# Reading a minibinder interface on a LytTR-type protein

The target is an HTH LytTR-type domain-containing protein from Eubacteriales, and the sequence here may be just one domain of it.

Target: MKLQIEHCPGEVQVTVRGPEDSAELQTIVALLQSESDRMWLLNEQQETVAVSPRDILWAEMVEDKVFVYTAGSVCRAPFSLAALELRWGVLGLFRCGKSTVVNLNAVQSLHSRPGGRIEALLPTGEKILISRRYAPALREKLQGGYEG

Starting minibinder, 72 residues: RTLYEQLSPEDQREFDEFVAEFGEAFRRRDGERLVDVAFDYGERFAGNRSLRQLFVAFMERNAPRMDDLLSQ

The two are predicted to dock like this:
Amino acid sequence: MKLQIEHCPGEVQVTVRGPEDSAELQTIVALLQSESDRMWLLNEQQETVAVSPRDILWAEMVEDKVFVYTAGSVCRAPFSLAALELRWGVLGLFRCGKSTVVNLNAVQSLHSRPGGRIEALLPTGEKILISRRYAPALREKLQGGYEG
Amino acid sequence: RTLYEQLSPEDQREFDEFVAEFGEAFRRRDGERLVDVAFDYGERFAGNRSLRQLFVAFMERNAPRMDDLLSQ
């Protein structure tokens, strides 16, 4: 990848050039879109706040409500976990349990656990379990990254 | 009176459009469209407290069904 930076007045512009079917190009475009894309969530005061998908550490469903965790806050999302995964899976949101999604780009380390499970350590010290059902999908996703 | 009945006629029309588009995407089993509708209207309603509250209640009620559809 070549990076070219110009300093000029006006709006910041980004031009991405490459083969249309390049996995690298598609990943870069998705990352750039996530910087301008926002999730409208509810804070603890029931106020609407905009949250960047890259700031999400993990999310869970509790009693039919979806809670989204960032480093410093808890927000409630009016979207299902599956919707979050579909919308921003390319940005690292990964289903790790029936009621749990983790942002793989936020994970500090992965450790094997008994029963074919995997444990993800987050920067906050929280440990998120990837259940046996979802561990194969994680390994496949990580193998794709090895090849890229 | 319900929160919907307290909406202005214009806000009721906007909410009805959302429900119609959401329902159509669900009937077609079009998961990507369903997600796009949900996020688009979430953004549209963010600045209108009454529409936002009704939207949140609707989406939370339908979250399990949406999850089931998207997981197929």

The site spans strands bearing W40, L42, T48, R76 and R95, loops bearing D64 and P78 to S80, and a helical stretch from L81 to W88. The binder meets it with its second and third helices.

All structures and outcomes here are computed predictions for the interface, not measurements. Each variant is compared with the template, the best design so far, and its swaps carry forward only if it becomes the new template. Swaps always refer to binder residues.

## The helix faces and their charged edges

E32F+A38F is predicted to be worse than the starting template. On helix 2, E32 only grazes target L86, while A38 rests against target F79. The variant cannot be placed reliably. A ring at 38 might crowd F79, but neither swap is tested alone.

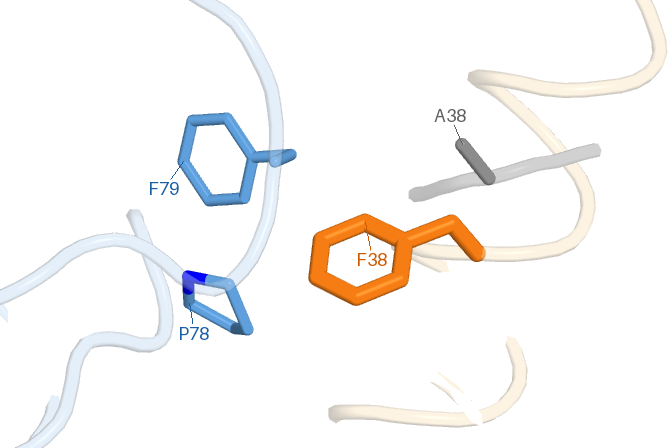
A38F beside target P78 and F79, with the old side chain gray, the new one orange and target residues blue, as in every close-up. Here and below, any dashes link polar atoms that lie close in one sampled model; a bond that most other predictions lack is treated as absent in the text.

E60D outperforms the template in the prediction and replaces it. The glutamate on helix 3 forms salt bridges with target K65 and R76, whereas the shorter aspartate keeps only the one to R76. The contacts do not explain the gain.

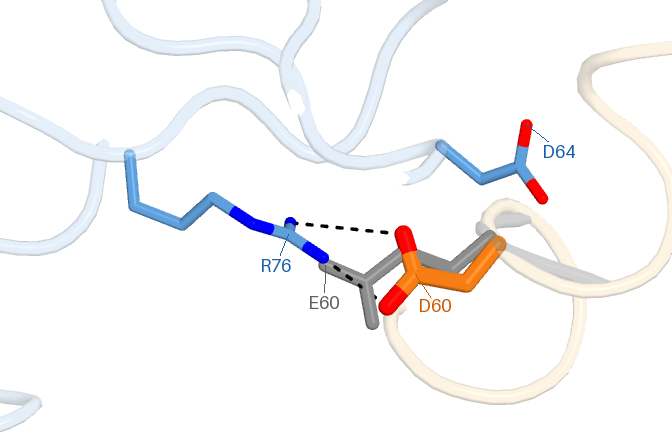
E60D near target D64 and R76, with the old binder laid onto the new pose.

With G42A, the binder is predicted to bind about as tightly. The glycine on helix 2 has no steady partner, and the added methyl reaches target F79. That small contact is not enough to change the template.

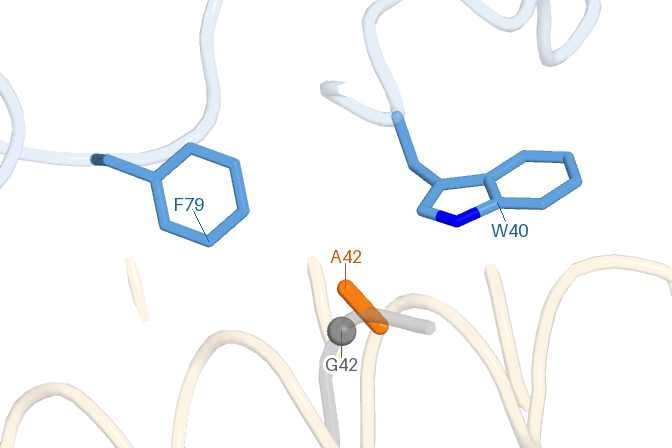
G42A with target W40 and F79.

Under V35A+F39Q+A46S, predicted binding is far worse. Along helix 2, V35 touches target A83 and L86, F39 lies among F79, A83, L84, R87 and W88, and A46 meets W40. No dependable pose remains. Making these side chains smaller or more polar probably strips away nonpolar contact, though the blame cannot be divided.

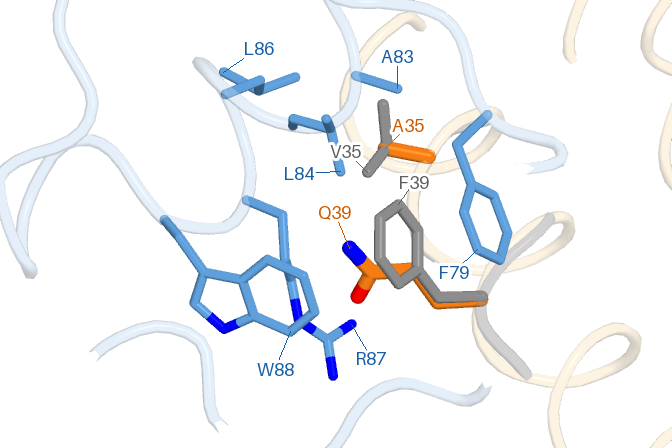
F39Q and V35A on the earlier pose, with target F79, A83, L84, L86, R87 and W88.

R49K comes out equivalent to the template in the model. Neither basic side chain holds a steady contact from this helix 3 position. Binder D67 newly touches target S80, but the template stays.

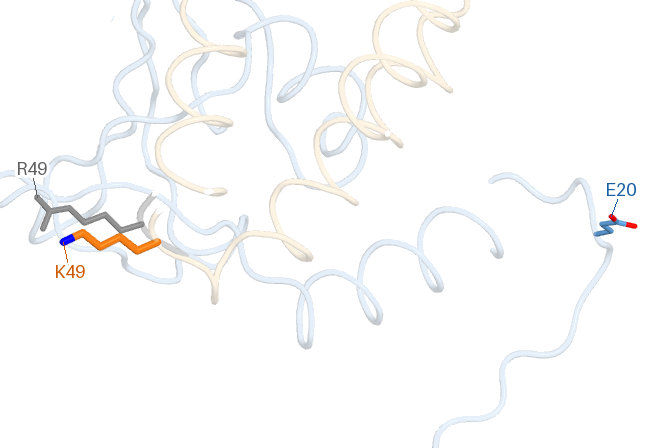
R49K with target E20.

R44K also matches the template in the prediction. This helix 2 position has no lasting partner before or after, so a conservative swap plausibly matters little. Elsewhere, binder P64 comes against target D64.

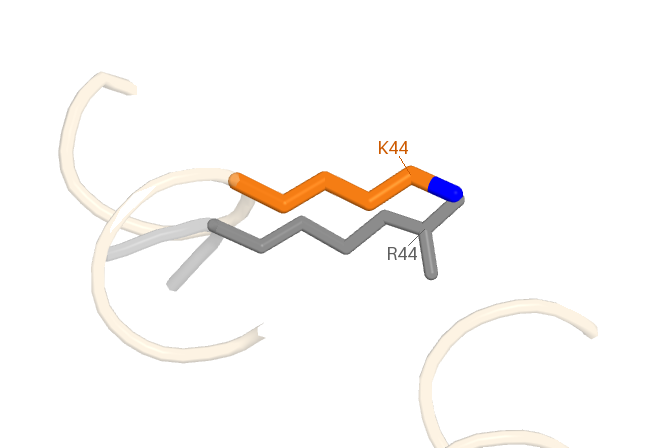
R44K, with no target residue close enough to draw.

## Around W40 and the P78 to S80 loop

With G42A+E43A+A63M, the binder is predicted to bind more tightly, and this becomes the template. A42 reaches target F79, and A43 keeps the glutamate's contact with W40. On helix 3, A63 only brushes target S80, but the long, flexible methionine lies against both F79 and S80.

Binder D60 regains target K65, while F55 loses F79, and D67 trades its hydrogen bonds to S80 and the A82 backbone for packing against S80. Since G42A alone was neutral, the gain probably involves the other swaps. M63 is an attractive explanation, but it is not isolated.

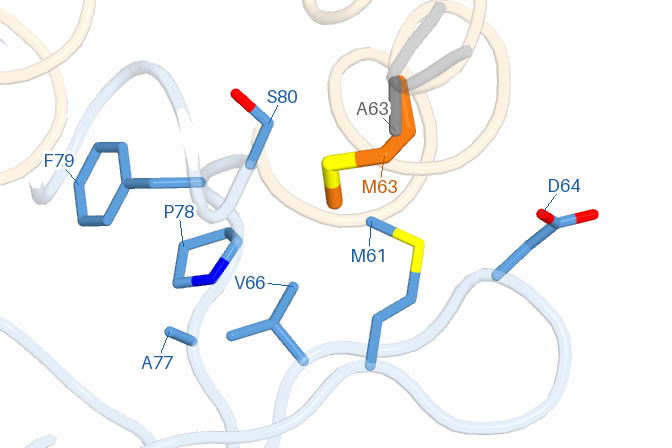
A63M among target M61, D64, V66 and A77 to S80.

Under R52F, predicted binding is better, giving a new template. The arginine on helix 3 touches and hydrogen-bonds to target T48. Phenylalanine gives up that bond but spreads across W40, L42 and T48. Covering this largely nonpolar strand surface seems to outweigh both the lost bond and the loss of binder D60's salt bridge to target K65.

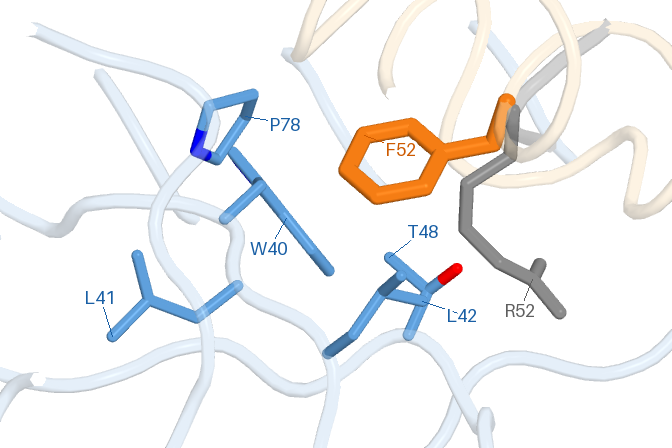
R52F with target W40, L41, L42, T48 and P78, the old binder laid onto the new pose.

F39R+F52Y is predicted to be far worse than the template, with no trustworthy placement. F39 had been contacting target M39, F79, R87 and W88, and F52 the patch at W40. Arginine brings positive charge into a greasy site beside R87, and tyrosine adds a hydroxyl that may lack room or a partner. Either could be responsible.

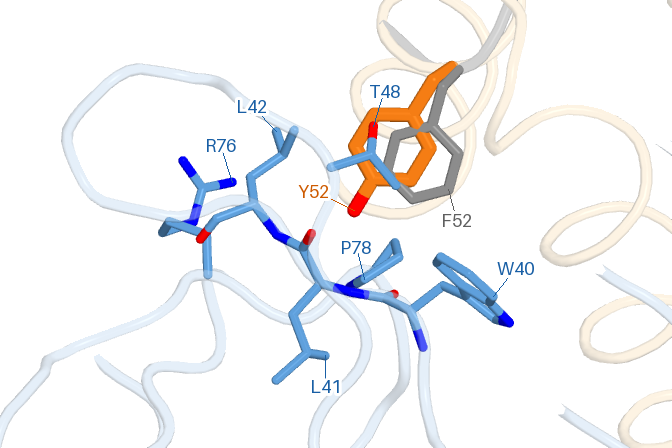
F52Y on the earlier pose, with target W40, L41, L42, T48, R76 and P78.

F39L+P64R outperforms the template in the model and takes its place. Leucine keeps target F79, R87 and W88 but loses M39. On helix 3, arginine turns proline's simple contact with target D64 into a salt bridge. Binder M66 also gains target S80, while V35 loses L86. The charge pairing is a plausible source of the gain, although the swaps are not separated.

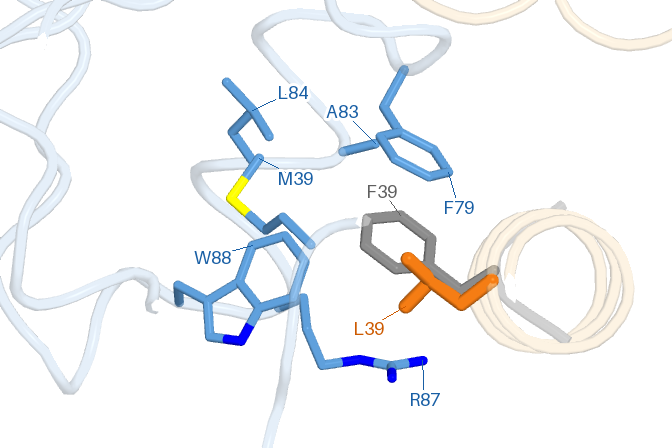
F39L among target M39, F79, A83, L84, R87 and W88.

With A46G, the binder is predicted to bind less tightly. The alanine methyl rests on target W40, whereas glycine only skims W40 and T48. Binder A43 moves against W40 without making up the loss. The methyl probably supplies useful packing, and glycine may also loosen the helix.

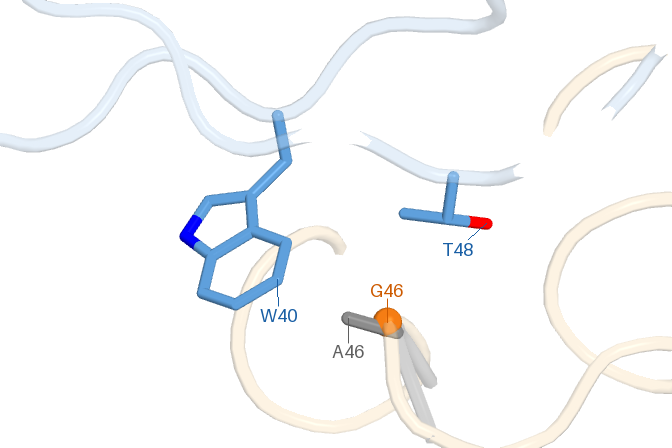
A46G with target W40 and T48.

Under A38L+A43L, predicted binding is essentially unchanged. L38 contacts target F79 as alanine did, and L43 firms up a marginal contact with W40. Elsewhere, binder R49 hydrogen-bonds to the target Q45 backbone, Q53 touches L42, and S71 hydrogen-bonds to R95. These additions bring no net gain, so the template keeps its alanines.

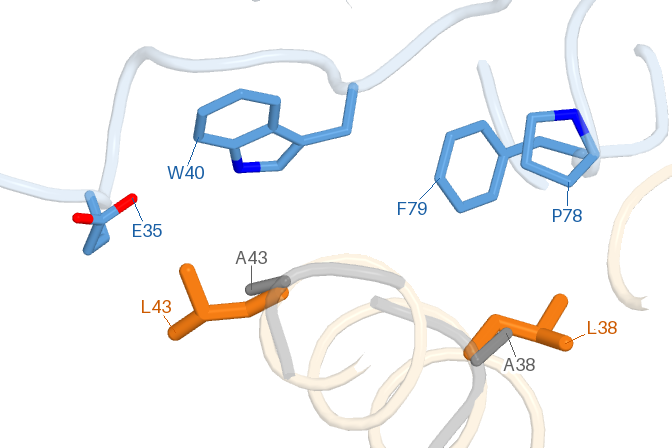
A38L and A43L with target E35, W40, P78 and F79.

A43P+M59I is far worse than the template in the prediction, and its position on the target is uncertain. A43 had hardly touched target W40, while M59 lay against P78. Proline may distort helix 2, and branched isoleucine may fit P78 less well than flexible methionine does.

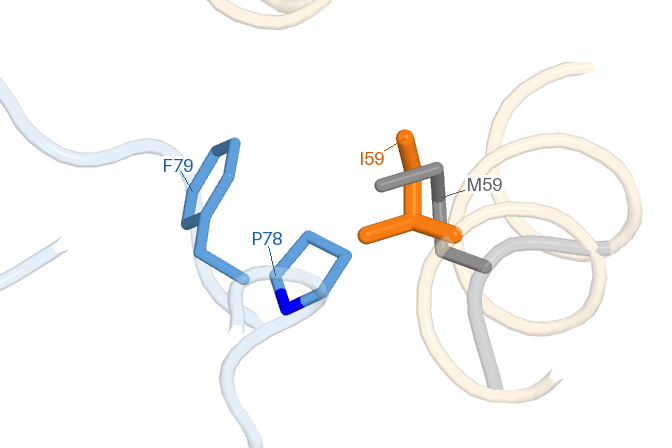
M59I on the earlier pose, with target P78 and F79.

F52E+R64I underperforms the template by a wide predicted margin, again without a reliable pose. F52 had covered target W40, L41, L42 and T48, and R64 had paired with D64. The swaps put charge on a nonpolar patch and a nonpolar group beside a charge, so both are plausible mismatches.

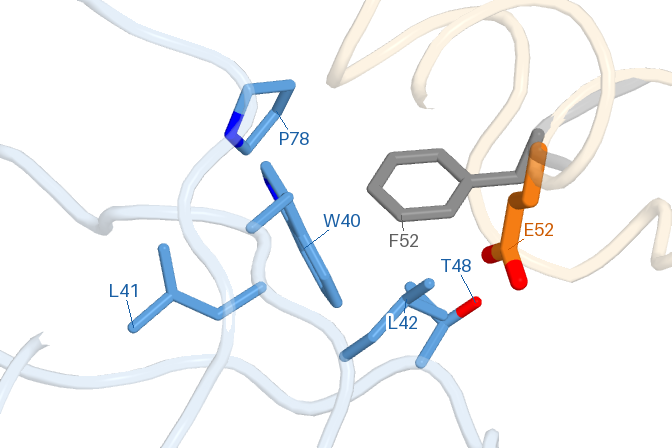
F52E on the earlier pose, with target W40, L41, L42, T48 and P78.

## The target helix and the neighboring strands

With L39F+L69F, the binder is predicted to bind more tightly, and this becomes the template. The restored F39 keeps target F79 and R87 and contacts A83 in place of W88. Position 69, on helix 3, has no steady target contact either way, yet nearby L70 gains target L86 and S71 hydrogen-bonds to R95. F69 may adjust how the helix sits. Both directions of the swap at 39 have accompanied gains, so neither residue is shown to be superior.

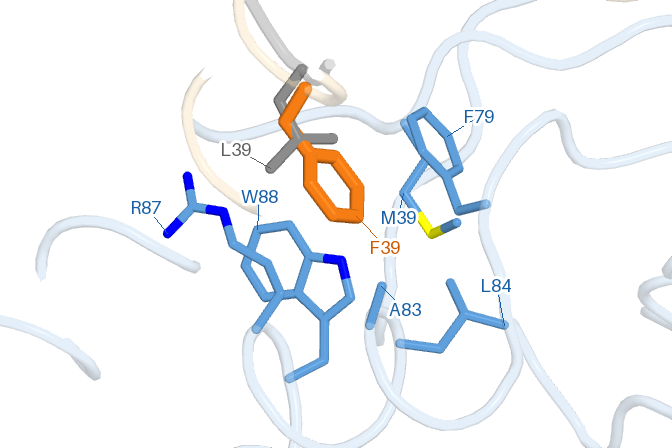
L39F among target M39, F79, A83, L84, R87 and W88.

Under A43V, predicted binding is about the same, and the template stays. Valine makes fuller contact with target W40 than alanine does. As with the variant carrying leucine here, extra bulk seems to buy little.

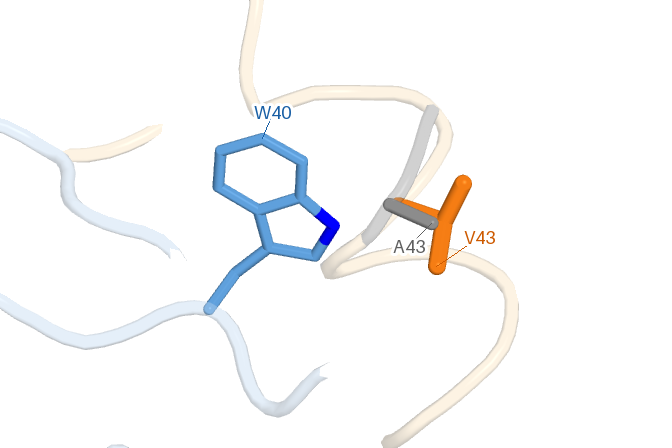
A43V with target W40.

F52L is predicted to be worse than the template. Of the ring's contacts with target W40, L41, L42 and T48, leucine retains only L42. Binder A43 settles against W40 and A46 against T48, adding a backbone hydrogen bond, while F39 loses A83 and V56 loses P78. This single swap suggests that the patch needs the ring's breadth as well as its nonpolar character.

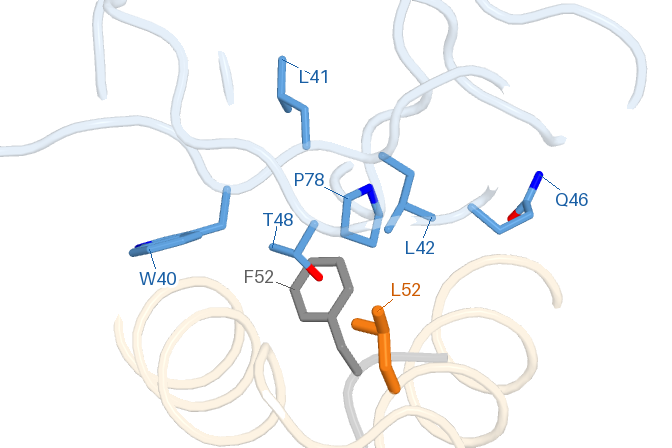
F52L with target W40, L41, L42, Q46, T48 and P78.

## The loops at D64 and S80

A42S+F52A+M63N falls far below the template in the prediction. S42 keeps target F79 and hydrogen-bonds to the W40 backbone, but A52 is left just brushing T48. M63 had nestled among target M61, D64, V66, P78, F79 and S80. Asparagine lies against only S80, with hydrogen bonds to the D64 and S80 backbones. Binder D67 and S71 lose their bonds to the L81 backbone and R95, respectively. The new polar contacts apparently cannot repay the lost packing.

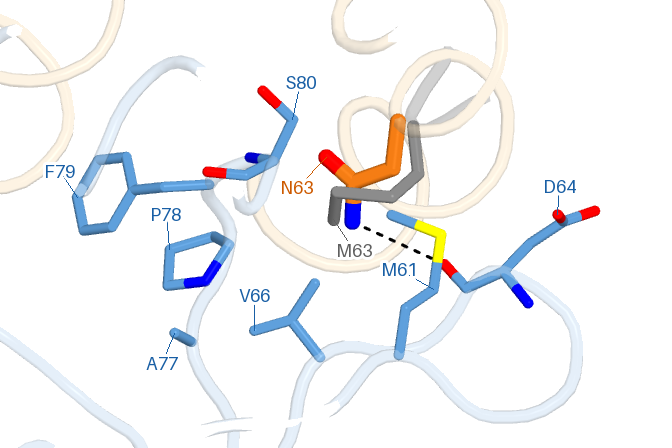
M63N among target M61, D64, V66 and A77 to S80.

With A46R+M63R+R64H, the binder is predicted to bind far less tightly. R46 still touches target W40. R63 keeps much of methionine's packing and hydrogen-bonds to the D64 and P78 backbones, but loses F79. H64 drops the salt bridge to target D64. Binder D67 loses target M61, S80 and the L81 backbone, while V35 regains L86. Burying charge at 63 and breaking the pair at 64 could both contribute.

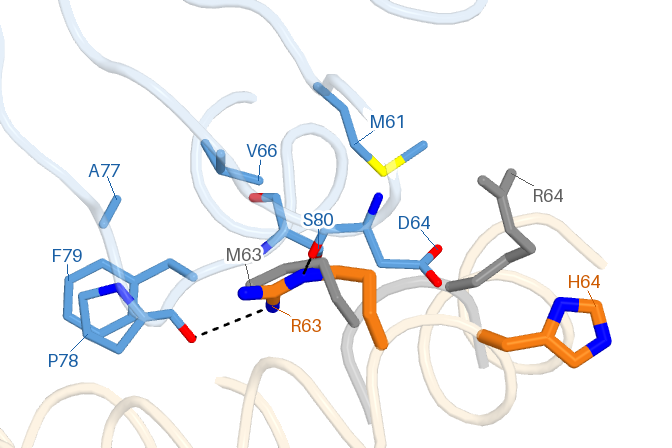
M63R and R64H among target M61, D64, V66 and A77 to S80.

## What this target wants from a binder

The best design is the template formed by L39F+L69F. It differs from the start by G42A+E43A+R52F+E60D+A63M+P64R+L69F, is predicted to be far better, and has a confidently modelled interface.

Final design: RTLYEQLSPEDQREFDEFVAEFGEAFRRRDGERLVDVAFDYAARFAGNRSLFQLFVAFMDRNMRRMDDFLSQ

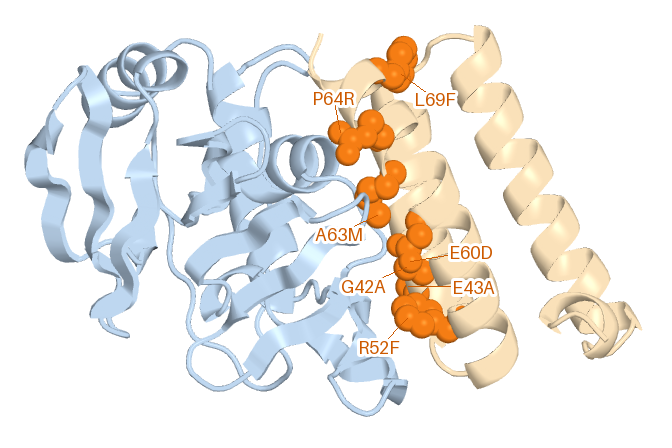
The final complex, with the target pale blue, the binder pale orange and the changed side chains as orange spheres.

The predictions favor a nonpolar center. The clearest preference is phenylalanine at binder 52, covering target W40, L41, L42 and T48, with the A46 methyl also against W40. Phenylalanine or leucine at 39 suits the surface by target F79 and R87. Binder A38 and A42 flank F79, and F55, V56 and M59 surround P78. V35 and L70 meet the target helix. Methionine at 63 fits between the loops, though its support comes from combined swaps.

Around that center, the favored designs pair binder D60 with target R76, R64 with D64, and D67 and S71 with R95. Extra bulk at 43 and lysine at 44 or 49 make little difference.

The predictions argue against shrinking 52 or removing the methyl at 46. Less certainly, because the swaps came in groups, they disfavor polar or charged replacements at 39 and 63, glutamate or tyrosine at 52, proline at 43, a ring at 38, and giving up the positive charge at 64.